The starting design was an 89-residue minibinder that laid its β-strands against a helical patch of an Rrf2 family transcriptional regulator from Lachnospiraceae.

Target sequence: MITNETDYAIRIIRALEDGQVHSVKVLCEEENIPLKFAYKILGKLRDAGIVSSTSGVHGGSRLIGDLRQFTLLDLMGILENRSELRKCLTPGYRCDWKDKKNCSCQVQEGLLKIQKKIDRELSRYTIYDLLHGNPDLKE

Starting binder sequence: GNYYDDIEKSMAIRAFKVLYRFNKNDVEVVPMDGYYVVFAEAPEKDEKLEALRKAGFSEEEVEKVRKQMDEFGYFWYDLSKEELEEVLQ

This is the structural model for those sequences.
């Protein structure tokens, strides 16, 4: 559920909180993040409008998104599009057992219910709340 | 920044052309804001460095590529769209 990519993304966002441009290489050294992985994460964050990046000698990345406006679920969706407990909960998945039996999979139905509860909990926390120790408060 | 150990962009483009032809599956492109960060993986490093020598790279240029591959596990540089298109031809 929380993957290495999500953990690294939270570290990157924390490092960019001051709104200043940070060298990606220096950020990775300080936060112990593999450089290519950080660039992949920054690309996804940029596509979501959360960071901006520039090339060149004075280039780097800076936070431009409002951390109070997106949740941990939003971040997980931006990075991996996977909050699913199992592969079979992924839209468009075809279950060999279900197709052979020509019926619904009761395990999948139960996991879908559990998944909805998990998603609701993940949507209760903004990234700001997570970073600043106030995850139980939404208003 | 441009902390690529004094690697000139023209050298980086030349190197990526060789490394891409060596094994295109070892080259990965990450899009950014109006530019791309390109990575050429280190596996088969000695063969890749020799391919650079055969393509006319100086030992100084080869050493710059080797240093990045040893430090990071790949050779990497940021390229414009046009520069990337030149590499992938």

Binder V30, M32, V37, F39 and W76 gathered around target Y39, while F72 and W76 covered target L35. Around this hydrophobic centre, the binder's E28, E41 and D33 formed salt bridges, and its Y74 hydrogen-bonded to the backbone of target K36. Every structure and binding outcome described here was computed rather than measured. Each round edited the binder that ranked best so far, called the baseline.

Round 1 made D33E/E41Y. Loop residue D33 had paired with target R46 and hydrogen-bonded to the target's S53 backbone, and strand residue E41 had paired with target K36. The variant ranked far worse. It had no reliable pose, so neither larger side chain could be singled out as the cause.

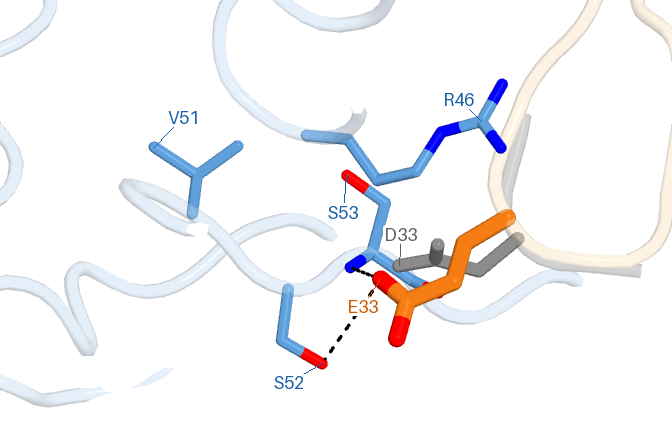
D33E is shown near target R46 and S53, with the old side chain gray, the new one orange and target residues blue. Throughout, dashed lines are the polar contacts of just the one model drawn; the text goes by what most predictions agree on, which may be fewer bonds.

In round 2, E28Q/F39Y altered two strand residues. E28 had formed salt bridges with target K36 and K40, and F39 had rested against target K36 and Y39. Predicted affinity was far lower, and the binder could not be placed with confidence. The lost charge or a hydroxyl added to the hydrophobic centre might have been responsible.

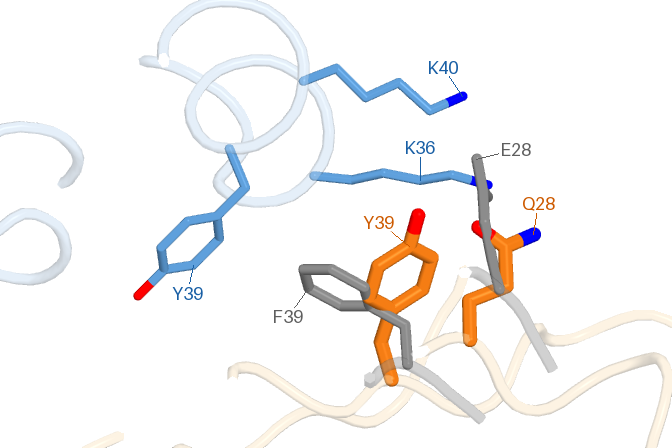
E28Q and F39Y are shown with target K36, Y39 and K40.

Round 3 combined N2D, at a loop residue that grazed target V57, with F39I in the cluster around target Y39. This design was predicted to bind far worse and gave no dependable pose. Losing the central ring seemed the likelier cause, although the edits were not separated.

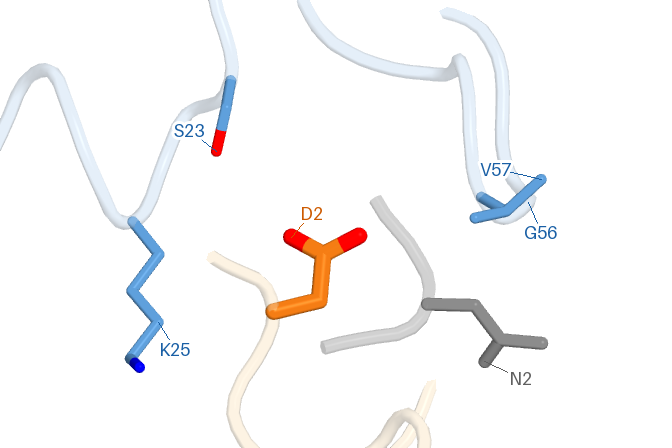
N2D is laid onto the earlier pose near target S23, K25, G56 and V57.

Round 4 tested E41A alone, removing an acid that paired with target K36. The ranking was essentially unchanged, and the baseline stayed. The alanine made no lasting contact, but binder E28 now leaned on that lysine and Y74 hydrogen-bonded to it in a different way. These neighbours may have made the E41 salt bridge dispensable.

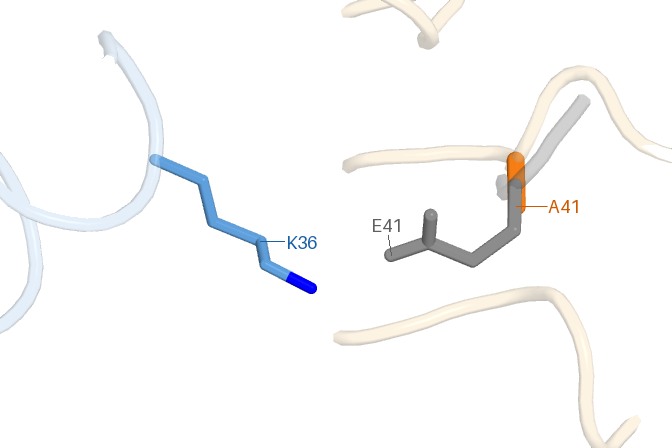
E41A is shown beside target K36.

The edit in round 5 was D78E, at a strand residue that only brushed target S55 and G56. Predicted affinity was higher, and the variant became the baseline. E78 lay against target S55 and hydrogen-bonded to target Y39 and the G56 backbone. An extra methylene apparently brought the same carboxylate within reach of these partners.

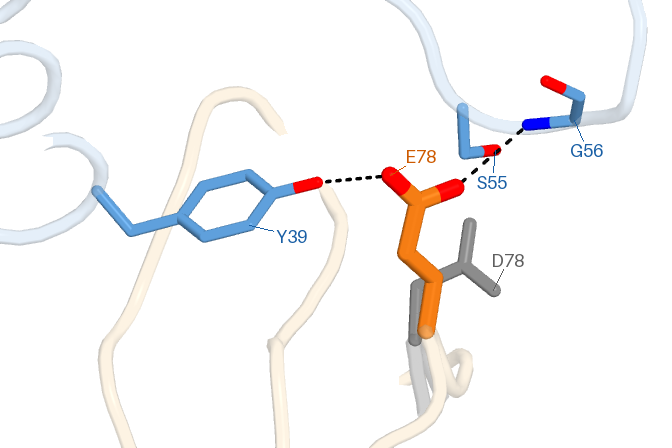
D78E is shown with target Y39, S55 and G56.

Round 6 introduced E50K/D70E at helical positions that had no persistent contact with the target. The design ranked about the same and was not kept. Both new residues stayed off the interface, which probably explained the small effect, although a backbone hydrogen bond appeared between binder G1 and target S23.

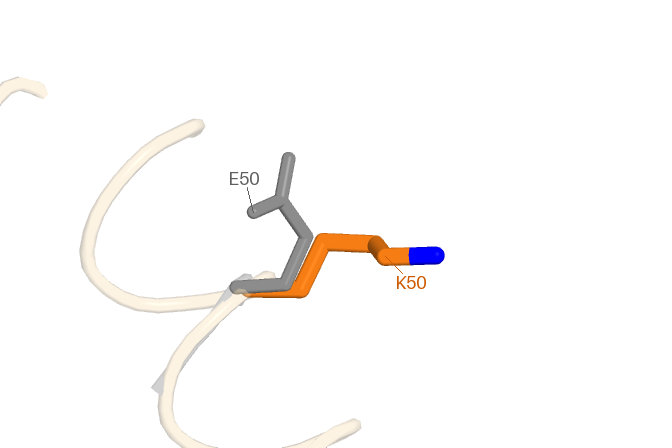
E50K is shown with no target residue close enough to draw.

In round 7, V30D/W76M changed a valine lying against target Y39 and K40 and a tryptophan spanning target L35 and Y39. The pair ranked far worse, with no trustworthy pose. A carboxylate is costly to bury, and methionine lacks a broad flat face, so either could have disrupted the hydrophobic centre.

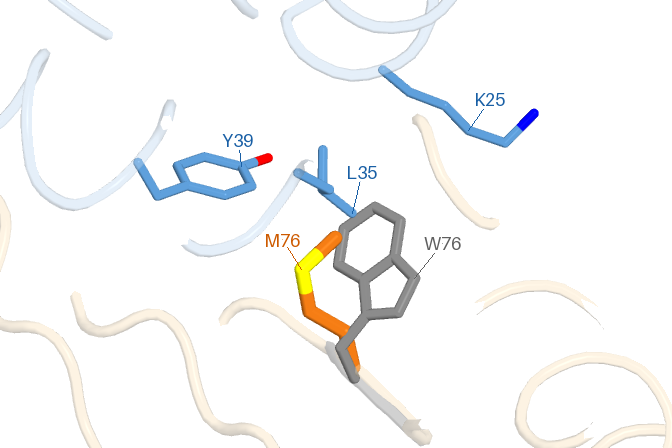
W76M is laid onto the earlier pose beside target K25, L35 and Y39.

Round 8 made Y35F/F72Y. Loop residue Y35 had lain along target S53, T54 and S55, and helical F72 had touched target K25 and L35. The result was predicted to bind better and replaced the baseline. F35 kept the same partners, Y72 retained only L35, and binder Y3 settled against target V57. Position 35 seemed not to need its hydroxyl, but the contacts did not reveal which edit helped.

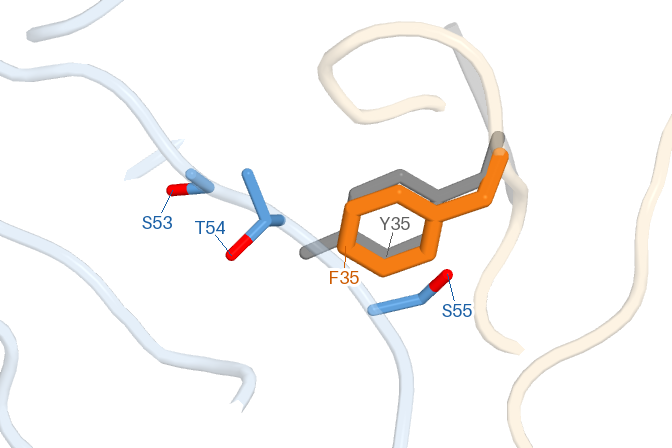
Y35F is shown against target S53, T54 and S55.

Round 9 changed adjacent loop residues with D33G/G34N. D33 had held its salt bridge to target R46 and its hydrogen bond to the target's S53 backbone, whereas G34 had no regular partner. This variant ranked better and was carried forward. G33 and N34 only skimmed target R46 and S53, respectively, but binder M32 gained contact with target L42, and W76 renewed its packing on target Y39. Moving the glycine may have let the loop seat the hydrophobic residues better, outweighing the lost salt bridge.

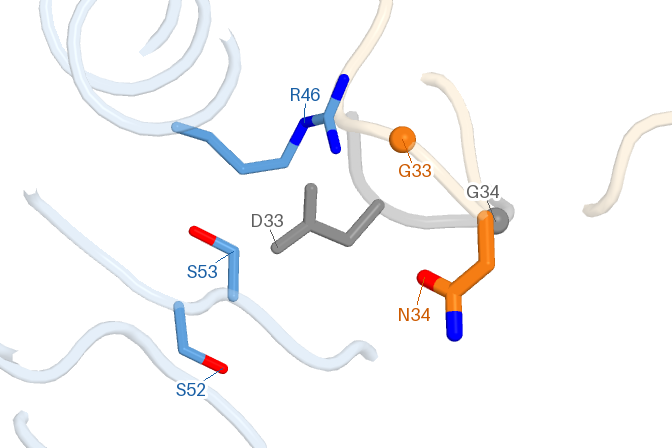
D33G and G34N are shown near target R46, S52 and S53.

Y3L/W76L followed in round 10. Y3 had rested on target G56 and V57, hydrogen-bonding to the G56 backbone, and W76 had covered target L35 and Y39. Predicted affinity fell far below the baseline's. L3 shifted to target K25 and L35, L76 scarcely reached the tryptophan's partners, and binder E78 lost its hydrogen bond to target Y39. Leucine was probably too small at position 76, though Y3L may also have contributed.

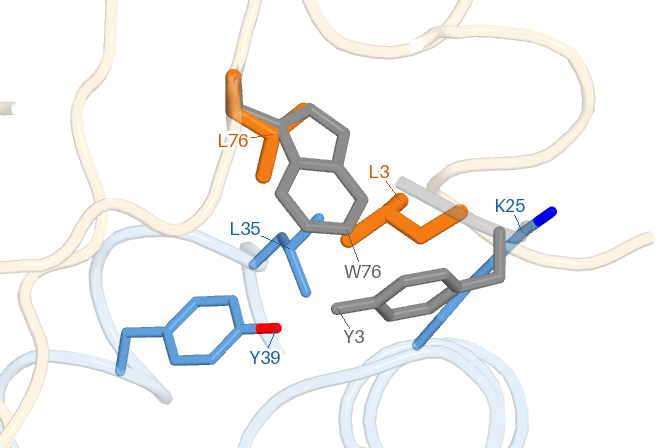
Y3L and W76L are shown with target K25, L35 and Y39, with the old binder laid onto the new pose.

Round 11 made only W76I, again replacing the ring over target L35 and Y39. The design ranked far worse. Isoleucine still touched both residues, while binder Y3 lost its hydrogen bond to target G56. Hydrophobic contact alone was apparently insufficient, suggesting that the indole's size and shape mattered.

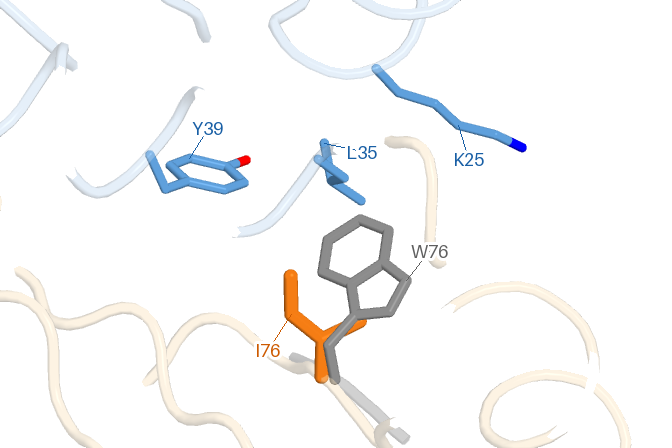
W76I is shown with target K25, L35 and Y39.

In round 12, V37I/F39L altered two residues on one strand. Both had touched target Y39, and F39 had also met target K36. The variant was predicted to bind far worse. I37 kept its contact, but L39 reached only K36. Binder Y3 and Y74 lost their hydrogen bonds to the target backbone, and Y3 left target V57. Every replacement of F39 had accompanied a large loss, suggesting a close fit for phenylalanine, though none was tested alone.

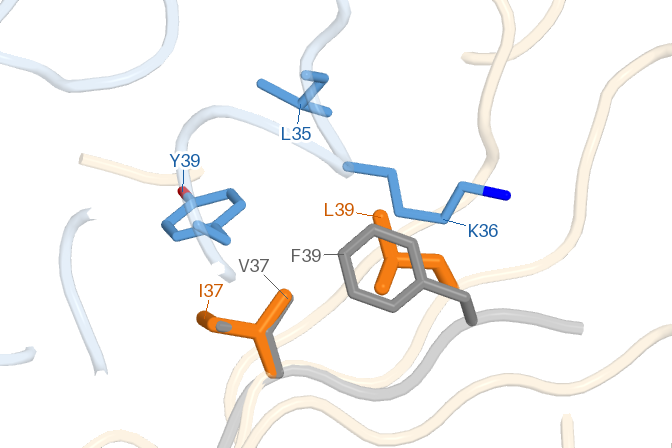
V37I and F39L are shown with target L35, K36 and Y39.

Round 13 applied G33I/Y72W to the glycine near target R46 and the tyrosine on target L35. It ranked far worse, and the pose was too uncertain to interpret. A branched side chain might have strained the loop, or tryptophan might have crowded the edge of the interface.

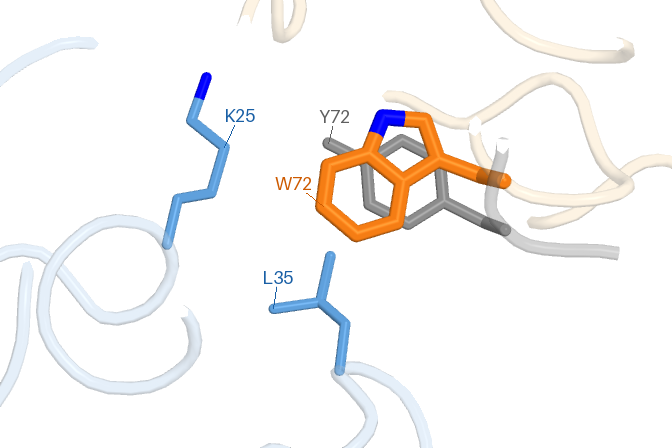
Y72W is shown near target K25 and L35.

Round 14 made Y4D, at a loop residue lying against target K25. Predicted affinity hardly changed, and the baseline was retained. D4 made only glancing contact with the lysine, with no salt bridge, and binder Y3 lost its hydrogen bond to target G56. Neither the ring at position 4 nor that bond appeared essential.

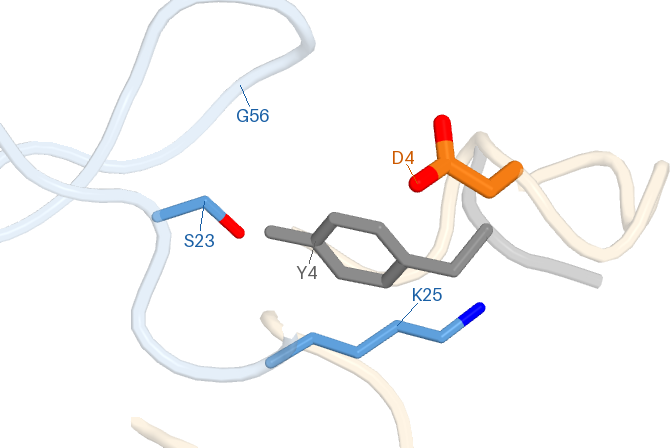
Y4D is shown near target S23, K25 and G56.

Round 15 paired Y3T with M32W. Y3 had lain on target G56 and V57, and M32 on target Y39 and L42. The design was predicted to bind far worse. T3 nearly lost touch with its partners. W32 additionally reached target V24 and S53, while binder F35 lost contact with S53. The tryptophan may have displaced its neighbour, or the loss of Y3 packing may have outweighed the new contacts.

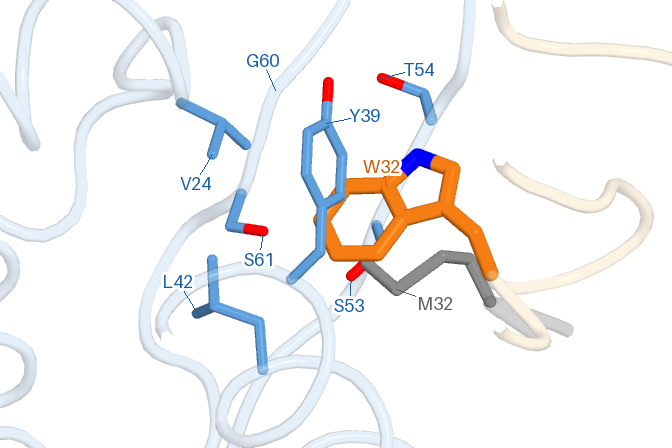
M32W is shown among target V24, Y39, L42, S53 and T54.

In round 16, V30T/E78I replaced the valine against target Y39 and K40 and the glutamate hydrogen-bonded to target Y39 and G56. The ranking was far worse, and no convincing pose emerged. Isoleucine could not make the glutamate's side-chain hydrogen bonds, and threonine added polarity to the hydrophobic centre, so both were plausible causes.

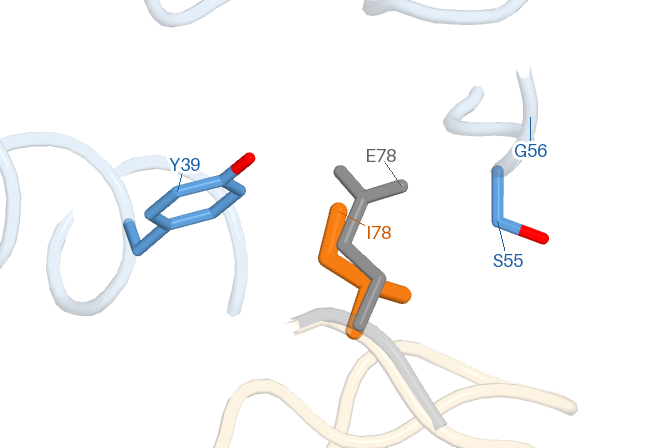
E78I is laid onto the earlier pose beside target Y39, S55 and G56.

Round 17 made D5Y/W76F. Loop residue D5 had been at the fringe of target K25, and W76 had bridged target L35 and Y39. Predicted affinity was lower. Y5 found no stable partner, F76 covered only L35, and the hydrogen bond from binder Y3 to target G56 disappeared. Phenylalanine seemed an incomplete substitute for the larger indole, although the effect of D5Y was not isolated.

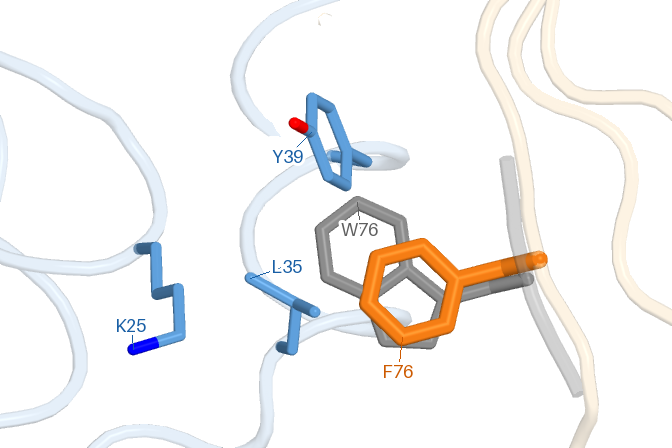
W76F is shown with target K25, L35 and Y39.

Round 18 tested F35I, replacing the ring along target S53, T54 and S55. The variant ranked worse. I35 touched the same residues, but binder Y3 lost its hold on target G56, and E78 no longer rested on target S55. A flat ring, whether phenylalanine or tyrosine, may have suited this stretch better than a branched chain and helped position nearby residues.

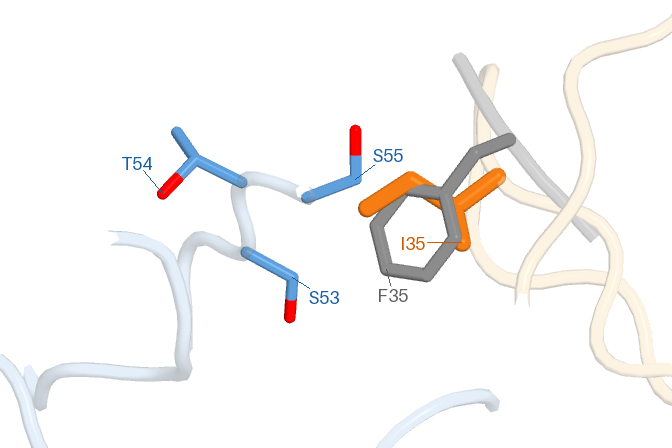
F35I is shown against target S53, T54 and S55.

The best design was the baseline established in round 9, carrying D33G/G34N/Y35F/F72Y/D78E. It ranked far better than the starting design and had a confidently predicted interface.

Final binder sequence: GNYYDDIEKSMAIRAFKVLYRFNKNDVEVVPMGNFYVVFAEAPEKDEKLEALRKAGFSEEEVEKVRKQMDEYGYFWYELSKEELEEVLQ

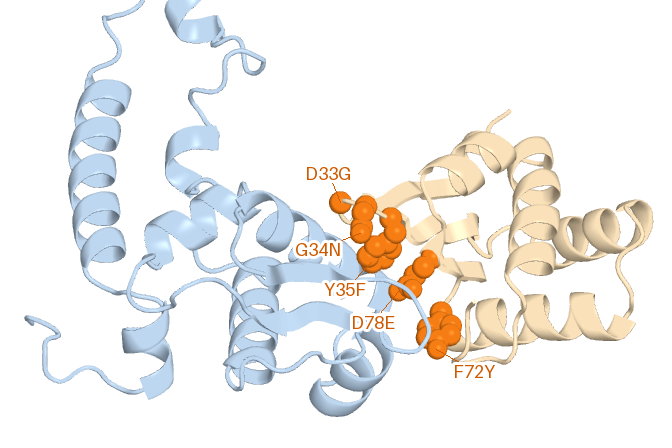
The whole final complex is shown with the target pale blue, the binder pale orange and side chains that differ from the start as orange spheres.

The predictions favored a closely fitted hydrophobic surface around target L35, Y39 and L42. Tryptophan at binder position 76 had the most direct support, with F39, V30, V37 and M32 supported by their contacts and by paired edits. Glutamate at position 78 supplied the reach to bond with target Y39 and G56, and an aromatic ring at position 35 suited target S53 to S55. The favored design also had Y72 on target L35, a G33–N34 loop, Y3 against target G56 and V57, and E28 and Y74 engaging target K36.

Salt bridges from binder positions 33 and 41 appeared dispensable, as did the ring at position 4. The predictions argued against shrinking W76 or replacing the ring at position 35 with a branched chain. Less directly, they also argued against replacing F39 or Y3, making position 30 polar or position 78 hydrophobic, and adding bulk at positions 32 and 33.